# A nanobody against a SnoaL-like protein, mutation by mutation

The surface this nanobody covers is built around a helix that carries acidic and hydrophobic side chains side by side. Nearby strands and loops add aromatic rings and an arginine, and a second helical stretch offers leucines and another arginine. The target is a SnoaL-like domain-containing protein from Pseudomonadota.

Target sequence: MTDAEKQTFVDRFAAAWAAKDGAAFLALWHPEGQLHYPFANRVIRGDEIGMLNDLTKVNAPHLTWSLVGWTTRGEVVVIEWESSNRYGEHLVTWRGVDKLTLRDGRIIEEVVYADTAPLQALRQGKPFDALIQLPN

Starting nanobody: EVQLVESGGGLVQPGGSLTLSCAASGFTISKYAMAWYRQAPGKKRELVAGISTDGKTYYDDSVKGRFTISRDNAKNSVYLQMNSLRAEDTAVYYCARLKWELFDYTYDVWGQGTLVTVSS

The predicted pose of the binder on its target:
Amino acid sequence: MTDAEKQTFVDRFAAAWAAKDGAAFLALWHPEGQLHYPFANRVIRGDEIGMLNDLTKVNAPHLTWSLVGWTTRGEVVVIEWESSNRYGEHLVTWRGVDKLTLRDGRIIEEVVYADTAPLQALRQGKPFDALIQLPN
Amino acid sequence: EVQLVESGGGLVQPGGSLTLSCAASGFTISKYAMAWYRQAPGKKRELVAGISTDGKTYYDDSVKGRFTISRDNAKNSVYLQMNSLRAEDTAVYYCARLKWELFDYTYDVWGQGTLVTVSS
């Protein structure tokens, strides 16, 4: 893929997440694609890849996903993103990167790397700010 | 006590059909996405079918067109209709409840499993 074709791909990736549209997201994937989502401690594949977006729309309708930037080498595209969601009356923001390996212009592998501290706080029912107070 | 109990497994010939049932107790399935997983000997447990709270369904490619997941919220139960069974469908089948929390995508309640054997 050219850099221009990769830009178009990144735009579609961002649009699918912004819309929380499982069908649009799944359309970017190779049929044998594997999503490594370490917070689930399993590999996600097949229709379940799109179910992640669809369930986000139902369960976290206020969650936002924003493209920060991207880079590429060969058939690898790395996308940096920022997400926000409400936790009670607080807006919690966190960042991550998705490492995407493409085959025939479609995702054959995605590995998600994210700042886990806000997610751990949300999972425990705690505000994220409890995790940003460093000693000294 | 939160439980999922599967039933309906057994021995069936290739091309045959089975219906698996999953009865939930201790919670109301209407609030959760639910799934069927299977595990063949020596293999990882893998998704067969999922169903959202609003009834949208998701399938592994290997079972698409042959298996149908459904839910009956009034009976607090989930079903898997399995048609055109093949030898590769032989596995222990598990019902599971999806705990979704932000990007956390964890099945946190599992049944004991029911064995399906497809053999001539």

Numbering runs sequentially along each chain and follows no antibody scheme. All structures and outcomes here are computed, and none is measured.

At the start, the binder's CDR2 meets the first helix at target Asp47, Met51 and Asp54. In CDR3, Trp100 lies against target Leu55, Thr56, Asn59 and Ala60, Leu102 reaches target Leu119 and Leu122, and Tyr105 sits between the first helix and the strands. Each variant is made from, and compared with, the best design so far, called the working design.

## Tyrosine 58 to leucine, phenylalanine 103 to methionine

On this prediction, the two mutations would make binding much weaker. In CDR2, Leu58 still touches target Met51 but gives up the tyrosine's contact with target Asp47 and its hydrogen bond to target Asp54. In CDR3, Met103 keeps a backbone hydrogen bond to target Tyr37 but no longer rests against that residue. Either change could be responsible, and the starting design stays.

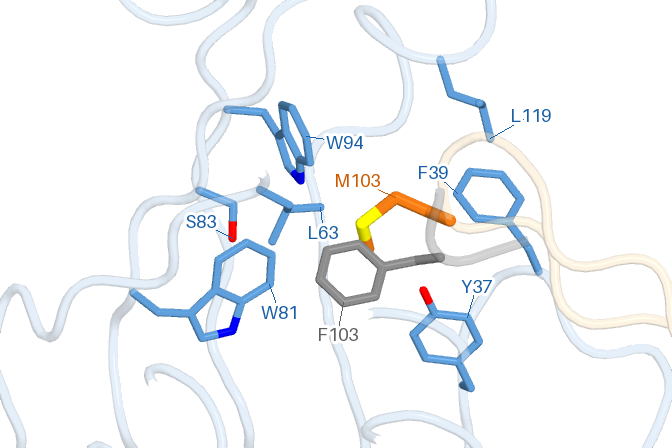
Phenylalanine 103 to methionine near target Tyr37, Phe39 and Trp94, with the old side chain gray, the new one orange and target residues blue. Here and below, any dashes link polar atoms that lie close in one sampled model; only those that persist from model to model count as bonds in the text.

## Phenylalanine 103 to valine

Predicted affinity for the target improves after this single mutation. Position 103 trades its contacts with target Tyr37 and Phe39 for target Trp94 and Leu119. The binder's Leu102 gains a backbone hydrogen bond to target Tyr87, and its Leu98 and Trp100 gain contacts on the first helix, although its Asp104 loses a salt bridge to target Arg123. A smaller nonpolar side chain seems to let the loop settle more favorably. This becomes the working design.

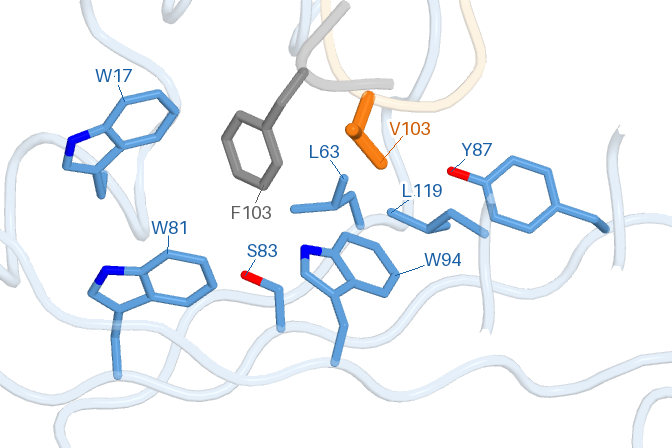
Phenylalanine 103 to valine, with target Tyr87, Trp94 and Leu119.

## Alanine 33 to aspartate, tyrosine 105 to phenylalanine

Under these mutations, the modelled affinity moves downward. Phe105 keeps the ring's contacts with target Arg42, Met51, Leu52 and Leu55, but lacks the hydroxyl and loses the hydrogen bond to target Glu48. In CDR1, Asp33 only grazes target Leu55, as alanine does, while binder Leu98 loses contact with that leucine. The missing bond or the new charge beside a hydrophobic patch could explain the decline.

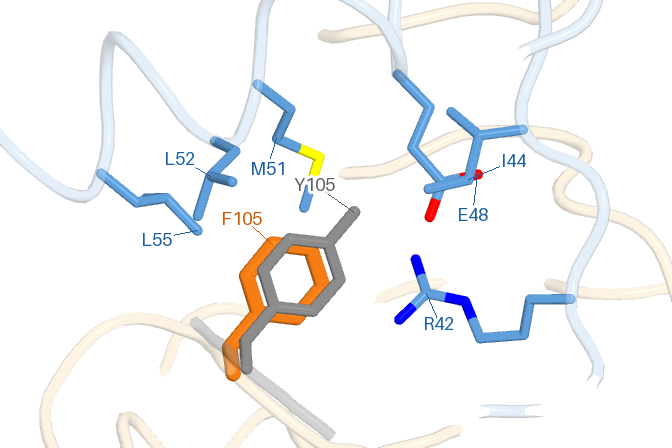
Tyrosine 105 to phenylalanine, with target Arg42, Glu48, Met51 and Leu55.

## Tyrosine 59 to arginine, valine 103 to phenylalanine

This pair is predicted to make binding much weaker. In CDR2, Arg59 loses the backbone hydrogen bonding to target Asp47. Phe103 lies against target Leu63 and Trp94, and two gains that came with valine disappear: binder Leu102's bond to target Tyr87 and binder Trp100's contact with target Leu52. That suggests the large ring unsettles the loop, though the two mutations are not separated here.

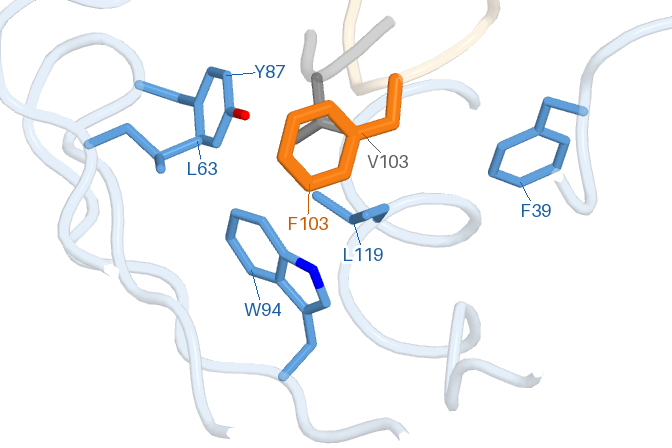
Valine 103 to phenylalanine, with target Leu63, Tyr87 and Trp94.

## Leucine 102 to valine, tyrosine 107 to glutamate

Computed affinity after these CDR3 mutations is sharply reduced. The variant has no reliable placement on the target, so only the old contacts can guide us. Leu102 spans target Tyr87, Leu119, Leu122 and Arg123, perhaps too far for valine. Tyr107 hydrogen-bonds to target Glu48, which a glutamate might repel.

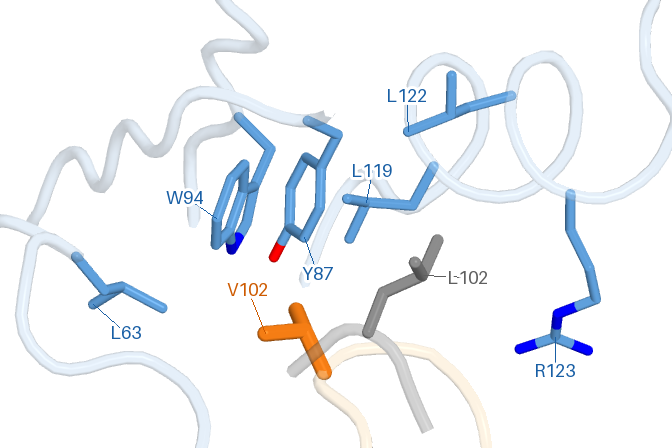
Leucine 102 to valine, overlaid on the working design's pose, with target Tyr87, Leu119 and Leu122.

## Leucine 102 to proline

With proline here, the binder's predicted affinity moves steeply downward. Pro102 touches target Leu63 and Trp94, leaving the second helix and losing the backbone hydrogen bond to target Tyr87. Proline has no amide hydrogen, restricts the backbone and lacks leucine's reach, any of which may matter. A new salt bridge from binder Glu101 to target Arg123 does not compensate.

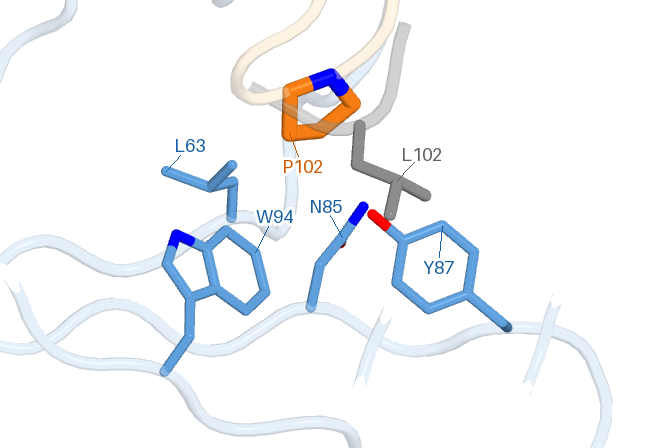
Leucine 102 to proline, with target Leu63, Tyr87 and Trp94.

## Tyrosine 58 to leucine, tyrosine 105 to asparagine

On this prediction, replacing both tyrosines would weaken binding greatly, and no dependable complex emerges. In the working design both rings lean on target Met51, with Tyr58 hydrogen-bonded to target Asp54 and Tyr105 to target Glu48. Leucine has no polar tip and asparagine little hydrophobic surface, so probably neither can do both jobs.

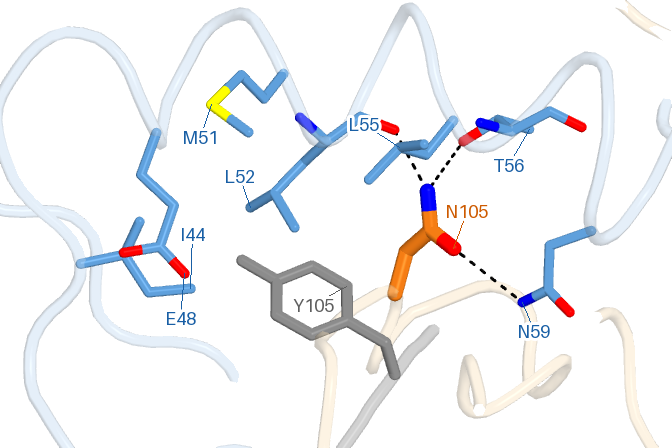
Tyrosine 105 to asparagine, with target Glu48, Met51, Leu52 and Leu55.

## Leucine 102 to valine, tyrosine 105 to lysine

Expected affinity after this pair is much reduced. The pose is too uncertain to read new contacts from. Lys105 would bring a charge among target Met51, Leu52 and Leu55, plausibly costing more than pairing with target Glu48 could return, and Val102 again shortens the reach toward the second helix. The working design still carries only Val103 as a change.

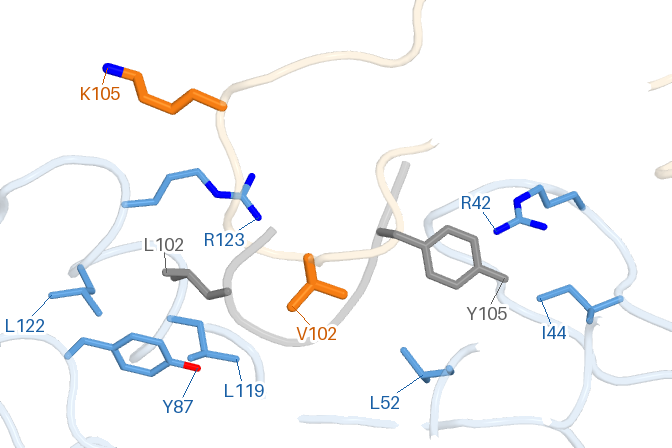
Tyrosine 105 to lysine and leucine 102 to valine, overlaid on the working design's pose, with target Arg42, Leu52, Tyr87 and Leu119.

## Tyrosine 59 to arginine, aspartate 104 to tryptophan

Under these mutations, the modelled affinity moves upward. Asp104 merely brushes target Leu52, whereas Trp104 lies against target Tyr37 and Phe39, giving an underused position aromatic partners. Arg59 keeps a backbone hydrogen bond to target Asp47, while binder Tyr107 loses its bond to target Glu48. The new ring is the likelier source of the gain, though the pair alone cannot establish that. Both mutations join the working design.

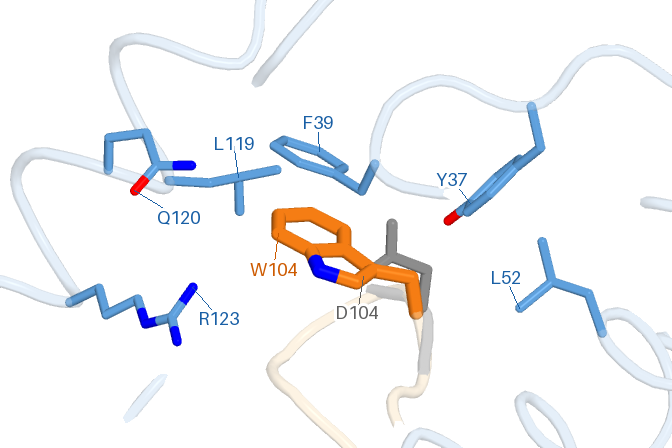
Aspartate 104 to tryptophan, with target Tyr37, Phe39 and Leu119.

## Tryptophan 100 to serine, leucine 102 to tryptophan

The prediction is that these mutations would make binding far weaker. Trp100 covers target Leu52, Leu55, Thr56 and Asn59, and serine only skims the last two. Trp102 retains target Leu119 but loses target Tyr87 and Leu122, and the nanobody shifts. A large ring at 102 apparently cannot stand in for the one removed at 100.

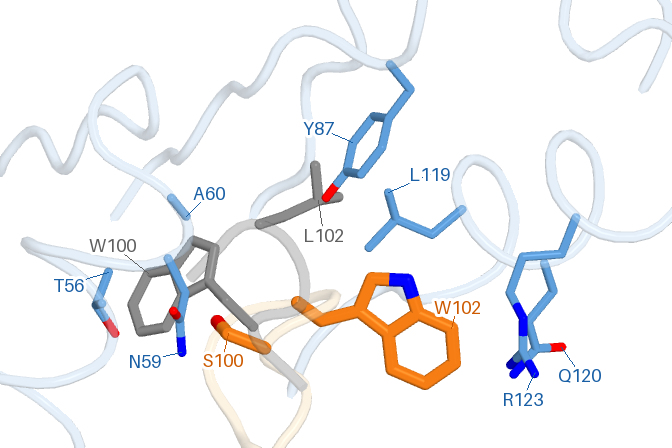
Leucine 102 to tryptophan and tryptophan 100 to serine, with target Thr56, Asn59, Tyr87 and Leu119.

## Valine 103 to threonine, tyrosine 107 to glycine

Predicted affinity after these mutations is greatly reduced. Thr103 keeps target Trp94 and gains a backbone hydrogen bond to target Tyr37, but loses target Leu119. Gly107 gives up light contacts with target Arg42, Glu48 and Met51, and binder Trp100 and Leu102 also lose some packing. A hydroxyl in hydrophobic surroundings, a loop loosened by glycine, or both may be at fault.

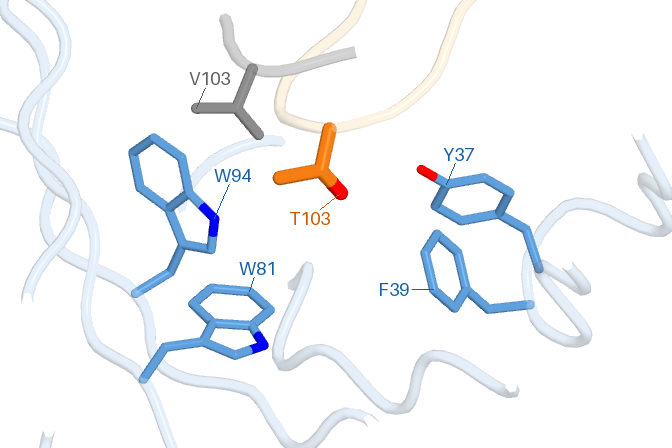
Valine 103 to threonine, with target Tyr37, Phe39 and Trp94.

## Tryptophan 100 to methionine, tyrosine 107 to tryptophan

Under this pair, computed affinity falls a long way. Trp107 finds substantial contact with target Ala40, Arg42, Ile44 and Leu52, but Met100 holds only target Thr56 and Ala60. The nanobody moves, and its Arg59 and Lys64 lose their bonds to target Asp47. The extra packing at 107 seems not to repay what is lost elsewhere.

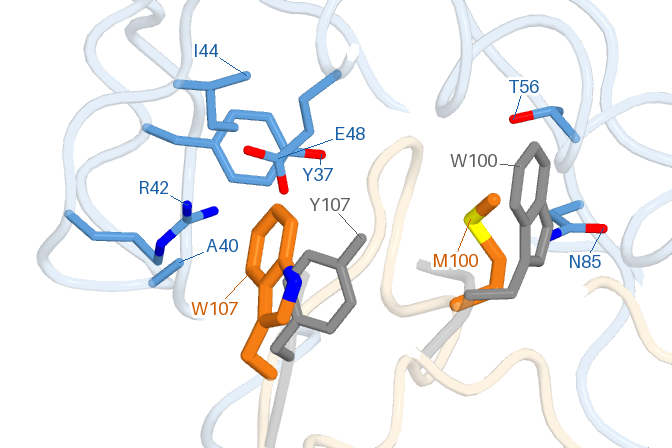
Tryptophan 100 to methionine and tyrosine 107 to tryptophan, with target Ala40, Arg42, Ile44 and Thr56.

## Aspartate 54 to glutamate, valine 103 to alanine

On this prediction, these two binder mutations would make binding stronger. In CDR2, Glu54 just reaches target Val58, where the aspartate has no steady contact. Ala103 keeps target Trp94 and lets go of target Leu119, while binder Trp104 gains target Thr116. Alanine may leave its bulky neighbor more room, but these small changes do not clearly explain the result. Both mutations are carried forward.

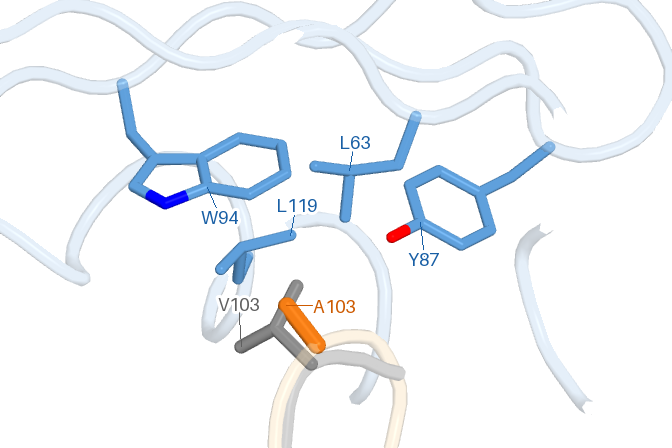
Valine 103 to alanine, with target Trp94 and Leu119.

## Tyrosine 58 to asparagine, tyrosine 105 to methionine

Modelled affinity after these mutations is sharply reduced, and the nanobody cannot be placed with confidence. Methionine is hydrophobic but cannot reproduce Tyr105's hydrogen bond to target Glu48. Asparagine is polar but probably too short to cover target Met51 and reach target Asp54 as Tyr58 does. Their shares of the loss are unknown.

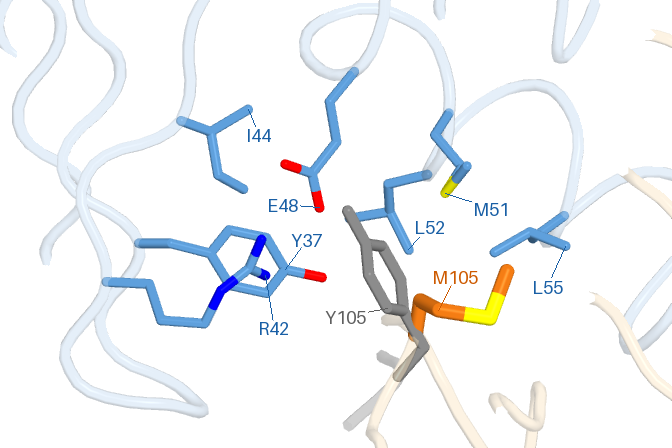
Tyrosine 105 to methionine, overlaid on the working design's pose, with target Tyr37, Glu48 and Met51.

## Tryptophan 104 to aspartate

Under this reversal, predicted affinity moves far downward. In the working design Trp104 rests on target Phe39, Thr116 and Leu119, whereas aspartate only grazes target Tyr37 and Phe39. The binder shifts, its CDR2 loses contacts with target Asp47, and its framework Glu46 loses a salt bridge to target Arg45. This single mutation isolates the tryptophan's value, which probably lies in covering a largely nonpolar patch.

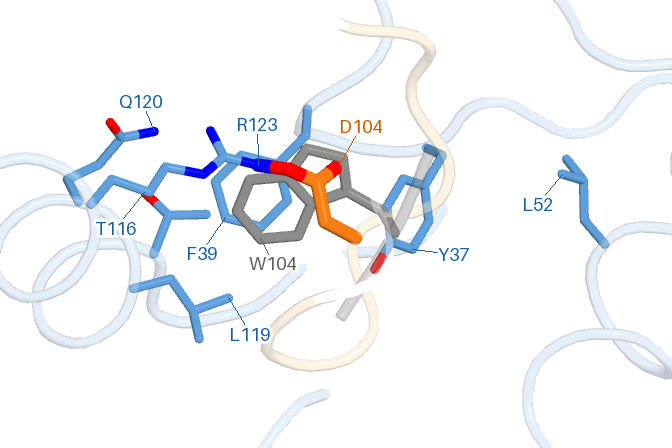
Tryptophan 104 to aspartate, with target Phe39, Thr116 and Leu119.

## Tyrosine 105 to histidine

Histidine here is predicted to make binding much weaker. It keeps target Leu52 and Leu55 but exchanges target Tyr37, Glu48 and Met51 for Thr56 and Asn59, hydrogen-bonding to the latter. The nanobody is displaced, again loosening CDR2 from target Asp47. The smaller, more polar ring seems unable to span the site as tyrosine does.

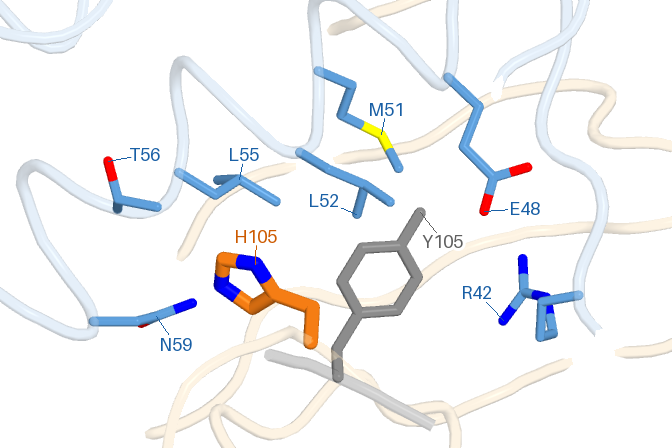
Tyrosine 105 to histidine, with target Glu48, Leu55, Thr56 and Asn59.

## What this target wants from a binder

The best design overall carries aspartate 54 to glutamate, tyrosine 59 to arginine, phenylalanine 103 to alanine and aspartate 104 to tryptophan. Its interface is confidently modelled, and its predicted binding is far better than that of the start.

Final sequence: EVQLVESGGGLVQPGGSLTLSCAASGFTISKYAMAWYRQAPGKKRELVAGISTEGKTYRDDSVKGRFTISRDNAKNSVYLQMNSLRAEDTAVYYCARLKWELAWYTYDVWGQGTLVTVSS

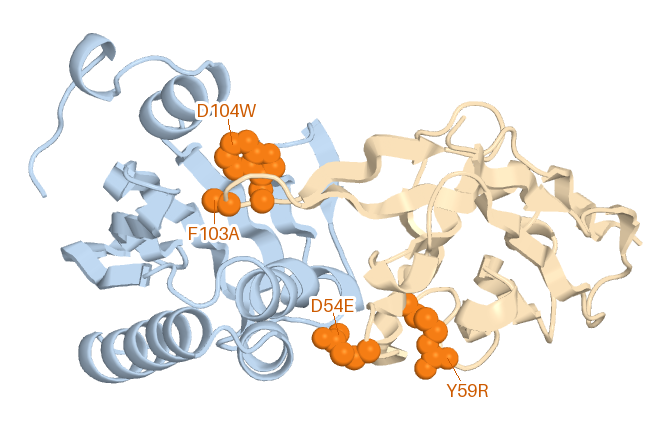
The final complex, with the target pale blue, the binder pale orange and side chains that differ from the start as orange spheres.

The predictions favor a largely hydrophobic CDR3 with particular sizes in particular places. Single mutations support leucine at 102 against target Tyr87, Leu119 and Leu122, a small nonpolar residue at 103 beside target Trp94, and tryptophan at 104 over target Phe39, Thr116 and Leu119. They also support tyrosine at 105, which covers the first helix's hydrophobic face while bonding to target Glu48.

The binder's Trp100 and Tyr58 also appear worth keeping on that helix, though they are changed only in pairs. The separate value of its Glu54 and Arg59 is unresolved. Around this core, the final model has salt bridges from binder Lys56 to target Asp54, binder Glu46 and Asp60 to target Arg45, and binder Glu101 to target Arg123.

The predictions disfavor proline at 102, bulk at 103, aspartate at 104, and replacements for the tyrosines at 58 and 105 that supply only packing or only polarity. They favor added contact that leaves the rest of the nanobody seated, with CDR2 still held against target Asp47.